A glutamate set among the leucines and valine of a strand surface marks this site on ribonuclease P protein component 2 from Aeropyrum pernix. The binder is a nanobody. All structures and binding outcomes here are computed, and none is measured.

Target sequence: MRLRRLAGRRPRRRYVAFEVLSLDGPPPGKGEFEEALRGVYLKAFGAESLALARPRIVYYEEESGRGVVAVVRDYRYHILAALGLVRMAGGRRVLVVPLRTSGTVKGALRAFRSPGAPGRGGV

Starting nanobody: EVQLVESGGGLVQPGRSLTLSCAASGFTISGYYMGWYRQAPGKQRELVAAIKDGEALSADSVKGRFTISRDNAKNSIYLQMNSLRPEDTALYYCAAWIGALQRRYWGQGTQVTVSS

Co-folded model of the target and the binder:
Amino acid sequence: MRLRRLAGRRPRRRYVAFEVLSLDGPPPGKGEFEEALRGVYLKAFGAESLALARPRIVYYEEESGRGVVAVVRDYRYHILAALGLVRMAGGRRVLVVPLRTSGTVKGALRAFRSPGAPGRGGV
Amino acid sequence: EVQLVESGGGLVQPGRSLTLSCAASGFTISGYYMGWYRQAPGKQRELVAAIKDGEALSADSVKGRFTISRDNAKNSIYLQMNSLRPEDTALYYCAAWIGALQRRYWGQGTQVTVSS
Repeated sequence: MRLRRLAGRRPRRRYVAFEVLSLDGPPPGKGEFEEALRGVYLKAFGAESLALARPRIVYYEEESGRGVVAVVRDYRYHILAALGLVRMAGGRRVLVVPLRTSGTVKGALRAFRSPGAPGRGGV
Repeated sequence: EVQLVESGGGLVQPGRSLTLSCAASGFTISGYYMGWYRQAPGKQRELVAAIKDGEALSADSVKGRFTISRDNAKNSIYLQMNSLRPEDTALYYCAAWIGALQRRYWGQGTQVTVSS
């Protein structure tokens, strides 16, 4: 009963921590970035892939552009590629740098701990 | 340990040029995004230029005037700054996003002051 019903029925997720580098002003808002990422994903991999991958921003700091995107595990490399293809969000130029992939949100957020300041007391 | 050390800042007159250098140690820069940020007093830190391998991008405010480049043999990046203006006055920081270490690193910065 247990194995027949449930093993492997829910798609496992991966969480990718990333930083949005804004070239011409502050980082985009969460909704603006999510729209840009979804659009780029759609163009690169098509609507069926997007529907199965189910990418969703689960954490986003608008002041810093630090975020975490959840994705179905089998599409983790598609989302990594799509992140690398985003060039415009919220009407401004951006670059997106993935930093950490984890099986949990908490694990992905470790990318944003201060692992030692550059020099001292850095940012 | 990863270190980024900027140099080449200084006081210059408007219209002049400067070259900033960022020497990296503790990792090989090949294959990673690196960039230059600047922060003027009372302003937010802003990305000026970024480079990964052969792809280089710069902010519109410095387009045509600043060029980022990479020298893998010296494990360094550079920012060539031409036609400097007073509004370019800022503390300039080198940054590296090292995916293999899943971290971003900063230098301590080098001051550029453009004044008559």

Numbering runs sequentially along each chain, without an antibody scheme. In the starting nanobody, the first working design, Trp97 and Arg104 of CDR3 meet that glutamate, target Glu19. Binder Tyr33, Leu47 and Leu57 cover a nonpolar patch formed by target Leu21, Leu23, Leu95 and Val97.

## Trial 1: positions 59, 103 and 104

Changing alanine 59 to lysine, arginine 103 to methionine and arginine 104 to lysine leaves predicted binding about unchanged. In CDR2, Lys59 only grazes the target, as alanine does. Met103 keeps the contact with target Pro115 and adds Ala111 and Arg113. Lys104 preserves the salt bridge to target Glu19 and bonds to the backbone of Gly121. The pose shifts, however, and binder Gln102 loses target Arg100, so gains and losses may cancel. The edits are not kept.

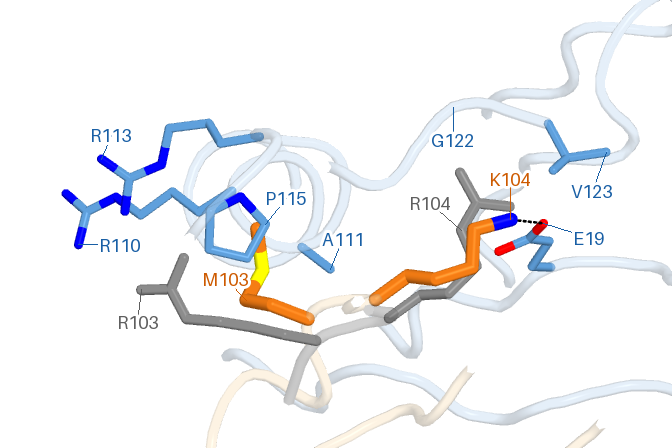
Arginine 103 to methionine and arginine 104 to lysine, old side chains gray and new ones orange, with target Glu19, Ala111, Arg113 and Pro115 in blue. Only one of the repeated predictions is pictured each time, with dashes for its possible hydrogen bonds; the text counts only contacts that most of the models share.

## Trial 2: position 103

With arginine 103 to proline, predicted affinity decreases sharply. Arginine rests against target Pro115, whereas the proline variant cannot be placed reliably. Proline restricts the backbone and lacks an amide hydrogen, so it may distort CDR3.

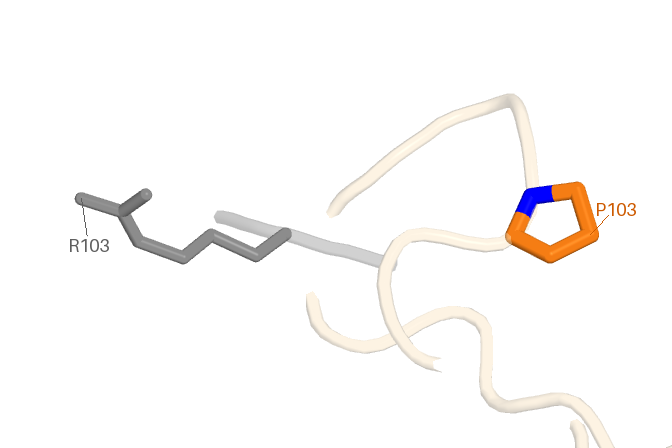
Arginine 103 to proline, with the old binder laid onto the new pose and no target residue near enough to draw.

## Trial 3: positions 33, 58 and 103

Tyrosine 33 to histidine, serine 58 to proline and arginine 103 to serine together reduce predicted binding. Beforehand, Tyr33 in CDR1 lies against target Val97, the Ser58 backbone hydrogen-bonds to target Arg93, and Arg103 meets target Pro115. The variant has no dependable pose, and with all three loops altered, the cause cannot be assigned.

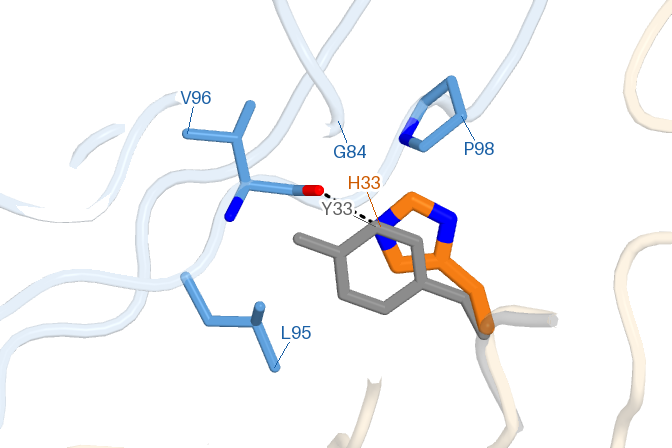
Tyrosine 33 to histidine near target Leu95, Val96 and Pro98, with the old binder overlaid on the new pose.

## Trial 4: position 102

Computed binding goes down on changing glutamine 102 to isoleucine. This CDR3 glutamine lies against target Leu99 and Arg100 and hydrogen-bonds to the latter. An isoleucine side chain cannot make that bond, a plausible reason for the loss, although its own contacts are uncertain.

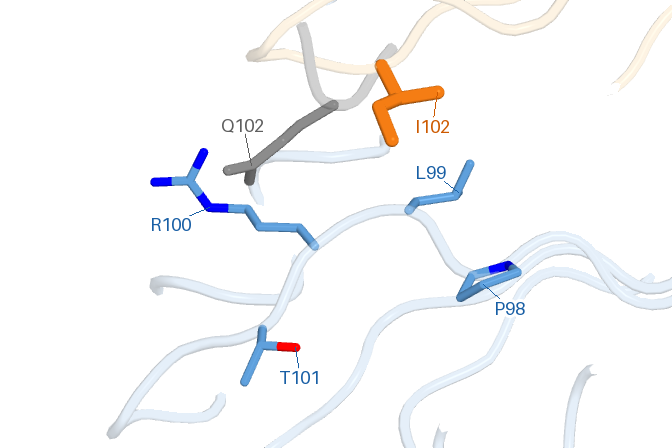
Glutamine 102 to isoleucine, beside target Leu99 and Arg100.

## Trial 5: positions 58, 59 and 97

The edits are serine 58 to asparagine, alanine 59 to histidine and tryptophan 97 to leucine, and predicted binding is greatly reduced. Trp97 hydrogen-bonds to target Glu19 and covers Leu21 and Val97. Leucine offers less surface and no side-chain donor, while histidine might crowd target Leu23 and Arg93. No trustworthy pose emerges to distinguish these possibilities.

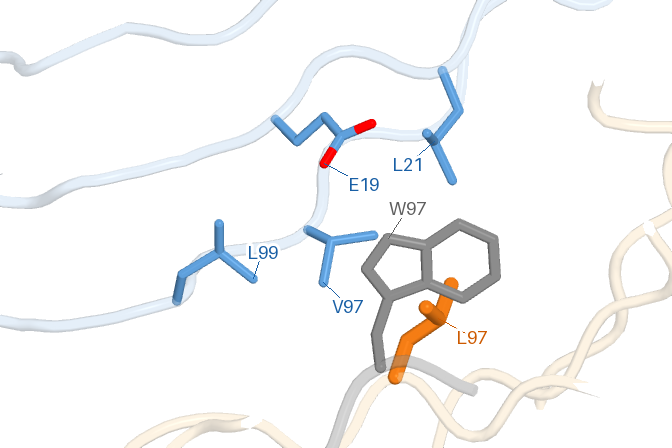
Tryptophan 97 to leucine, among target Glu19, Leu21, Val97 and Leu99.

## Trial 6: positions 59, 103 and 104

Predicted affinity decreases steeply with alanine 59 to histidine, arginine 103 to phenylalanine and arginine 104 to tyrosine. The new contacts are unresolved, but tyrosine cannot replace the salt bridge from Arg104 to target Glu19, which lysine retains in trial 1. Charge may matter here, though His59 also appears in trial 5 and could contribute to both losses.

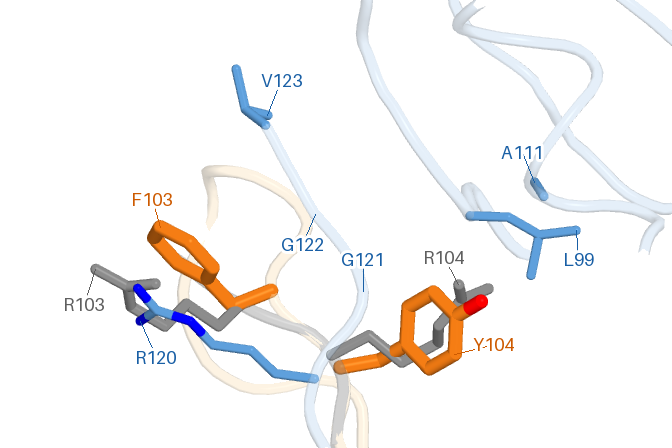
Arginine 103 to phenylalanine and arginine 104 to tyrosine near target Leu99, Ala111 and Arg120, with the old binder laid onto the new pose.

## Trial 7: position 97

After tryptophan 97 to asparagine, predicted binding is essentially unchanged. The ring's contacts with target Glu19, Leu21 and Val97 give way to a hydrogen bond with the backbone of target Pro98. The binder sits differently, so this may be an alternative fit, and it does not show that the ring is dispensable in the original pose. The working design keeps tryptophan.

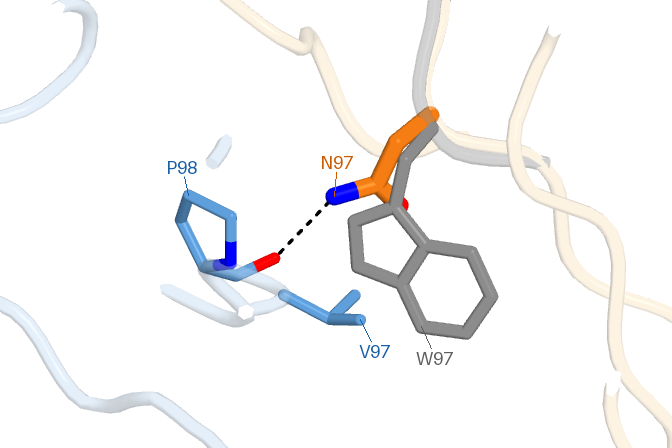
Tryptophan 97 to asparagine beside target Val97 and Pro98, with the old binder overlaid on the new pose.

## Trial 8: position 57

With leucine 57 to asparagine, predicted affinity increases greatly. Both side chains sit against target Leu23 and Leu95. The difference appears nearby, where framework Asp60 gains a backbone-to-backbone hydrogen bond with target Leu23 and loses its salt bridge to target Arg93. The smaller, polar residue may let CDR2 settle more favorably. Asn57 enters the working design.

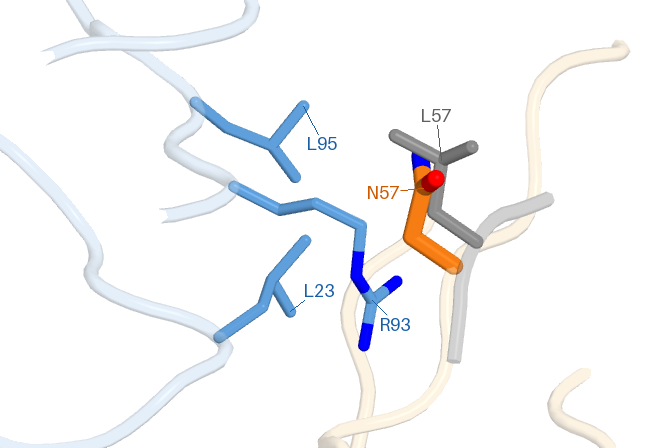
Leucine 57 to asparagine, with target Leu23, Arg93 and Leu95.

## Trial 9: positions 57, 58 and 99

Asparagine 57 to phenylalanine, serine 58 to tyrosine and glycine 99 to threonine improve predicted binding. Phe57 still meets target Leu23 and Leu95, Tyr58 keeps the backbone bond to target Arg93, and Thr99 in CDR3 brushes target Val97, Pro98 and Leu99. Binder Asp60 regains its salt bridge and moves its backbone bond from target Leu23 to Asp24, while binder Arg103 bonds to the backbone of target Arg113. The benefit may therefore be indirect. All three edits are carried forward.

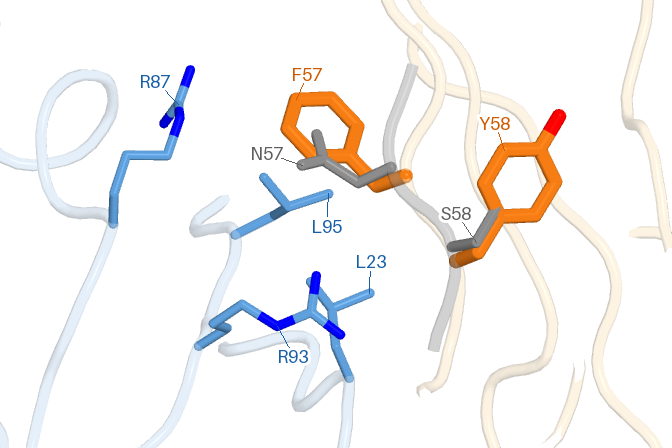
Asparagine 57 to phenylalanine and serine 58 to tyrosine, with target Leu23, Arg87, Arg93 and Leu95.

## Trial 10: position 103

On changing arginine 103 to aspartate, computed binding goes far down. In the working design, arginine hydrogen-bonds to the backbones of target Arg110 and Arg113. Aspartate cannot donate such bonds and instead forms a salt bridge with target Arg120. That pairing and other new contacts lie on the target's glycine-rich tail, which may be too mobile to compensate.

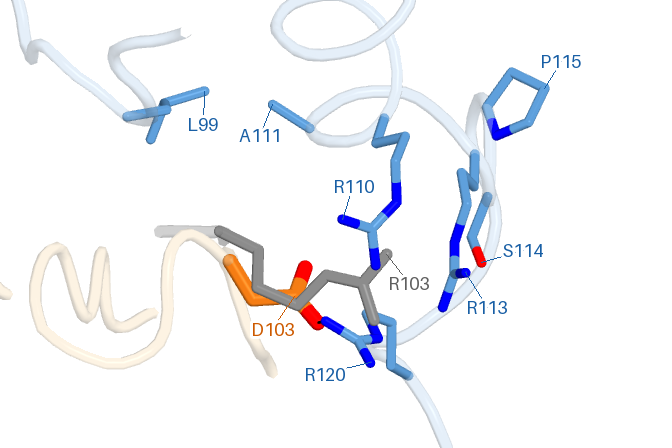
Arginine 103 to aspartate, with target Arg110, Arg113 and Arg120.

## Trial 11: positions 33, 57 and 103

This trial combines tyrosine 33 to phenylalanine, phenylalanine 57 to leucine and arginine 103 to glycine, and predicted binding is much reduced. The edits remove a hydroxyl from the ring lying on target Leu95 and Val97, restore the leucine disfavored in trial 8, and delete the side chain reaching target Arg110 and Arg113. The resulting pose is too uncertain to interpret.

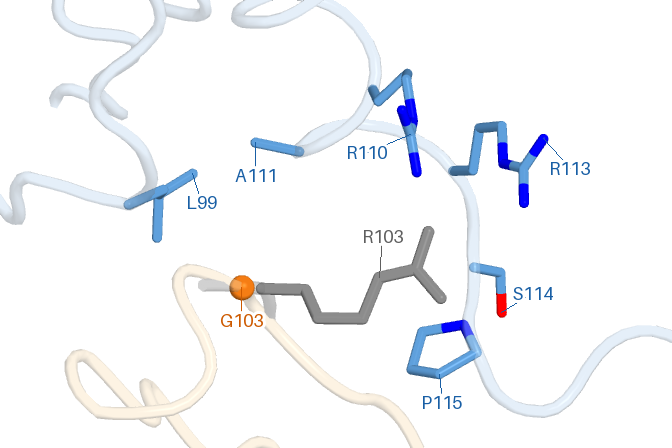
Arginine 103 to glycine, with target Arg110, Arg113 and Pro115.

## Trial 12: position 103

Arginine 103 to glycine, made alone, decreases predicted affinity. The bonds to target Arg110 and Arg113 disappear, leaving a glancing contact with target Leu99. Framework Arg45 gains bonds to the backbones of target Gly121 and Gly122, apparently not enough to compensate. The loss is smaller than in trial 11, suggesting that one or both of the other edits there add a cost.

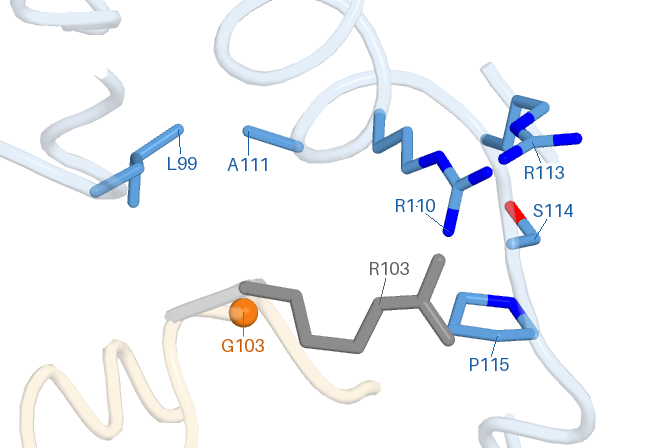
Arginine 103 to glycine, with target Leu99, Arg110 and Arg113.

## Trial 13: position 103

Arginine 103 to proline, now in the current working design, again sends computed binding sharply down. Proline lies against target Leu99 and Ala111 but forfeits arginine's hydrogen bonds. Binder Trp97 also loses its bond to target Glu19, and binder Gln102 its bond to target Arg100. This spread of losses supports the idea that proline disturbs the wider loop.

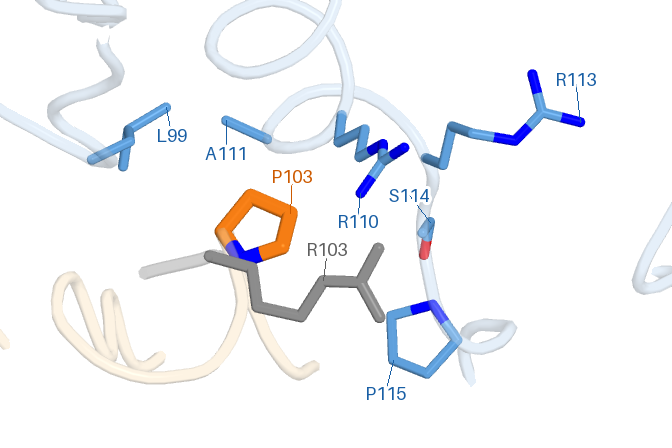
Arginine 103 to proline, with target Leu99, Ala111 and Arg113.

## Trial 14: position 57

Predicted affinity increases slightly with phenylalanine 57 to asparagine. Both residues contact target Leu23 and Leu95, so the contacts do not explain the difference. The edit is kept. Because the working design now differs from that of trial 8 only by Tyr58 and Thr99, the gain in trial 9 appears to come from one or both of them.

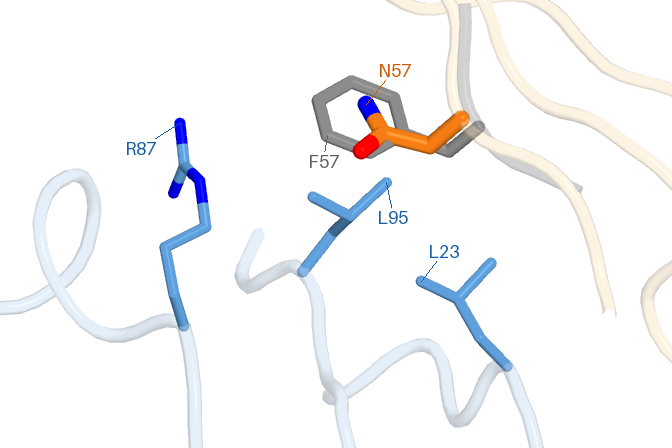
Phenylalanine 57 to asparagine, with target Leu23, Arg87 and Leu95.

## Trial 15: positions 33, 58 and 103

With tyrosine 33 to isoleucine, tyrosine 58 to alanine and arginine 103 to glycine, predicted binding is reduced. Ile33 only skims the target, where tyrosine covers target Leu95 and Val97. Ala58 keeps the backbone bond to target Arg93, and position 103 makes only light contact before and after. The pose shifts, separating binder Leu47 from target Leu23 and binder Asn57 from target Leu95. Poorer coverage of the nonpolar patch may explain the decline, but no single edit can be blamed.

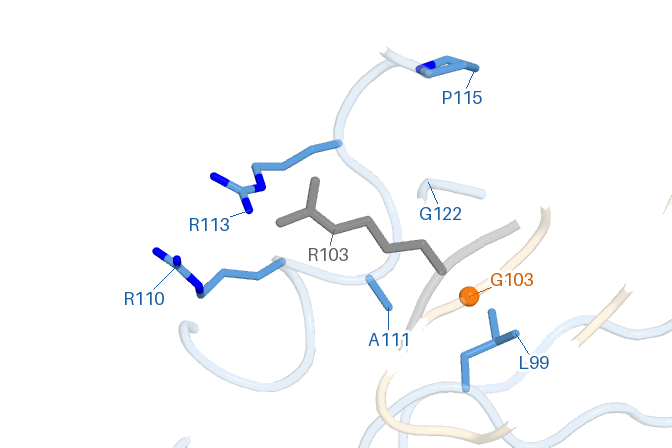
Arginine 103 to glycine, with target Leu99, Pro115 and Gly122.

## The resulting design

The best design overall is that of trial 14, with predicted binding far above the start. It carries leucine 57 to asparagine, serine 58 to tyrosine and glycine 99 to threonine.

Final nanobody: EVQLVESGGGLVQPGRSLTLSCAASGFTISGYYMGWYRQAPGKQRELVAAIKDGEANYADSVKGRFTISRDNAKNSIYLQMNSLRPEDTALYYCAAWITALQRRYWGQGTQVTVSS

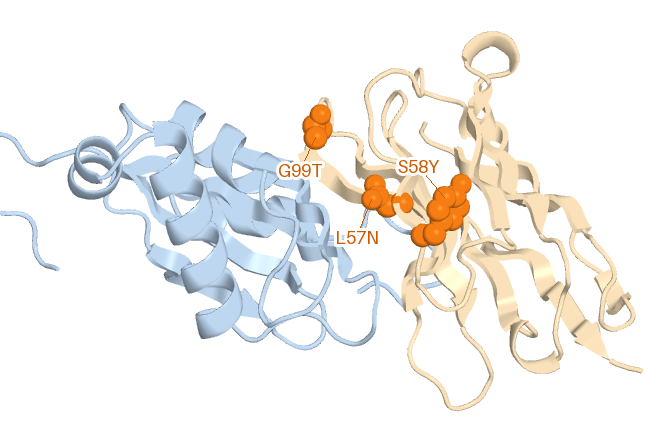
The whole final complex, target pale blue and binder pale orange, with side chains that differ from the start as orange spheres.

The predictions favor a binder that covers the target's nonpolar patch with aromatic Tyr33 and Trp97 and aliphatic Leu47. At binder position 57, they prefer asparagine strongly to leucine and slightly to phenylalanine, despite the nonpolar neighbors. Tyr58 and Thr99 are favored as a pair, their separate shares unknown.

Polar contacts surround this center. Binder Glu55 and Asp60 pair with target Arg87 and Arg93, though no edit tests them. A positive side chain at binder position 104 appears to suit target Glu19, and a hydrogen-bonding one at 102 to suit target Arg100. Position 103 seems to favor a long, flexible residue such as arginine, or possibly methionine, even though its final contacts are light. The clearest things to avoid, by these predictions, are proline, aspartate or glycine at 103, isoleucine at 102 and leucine at 57.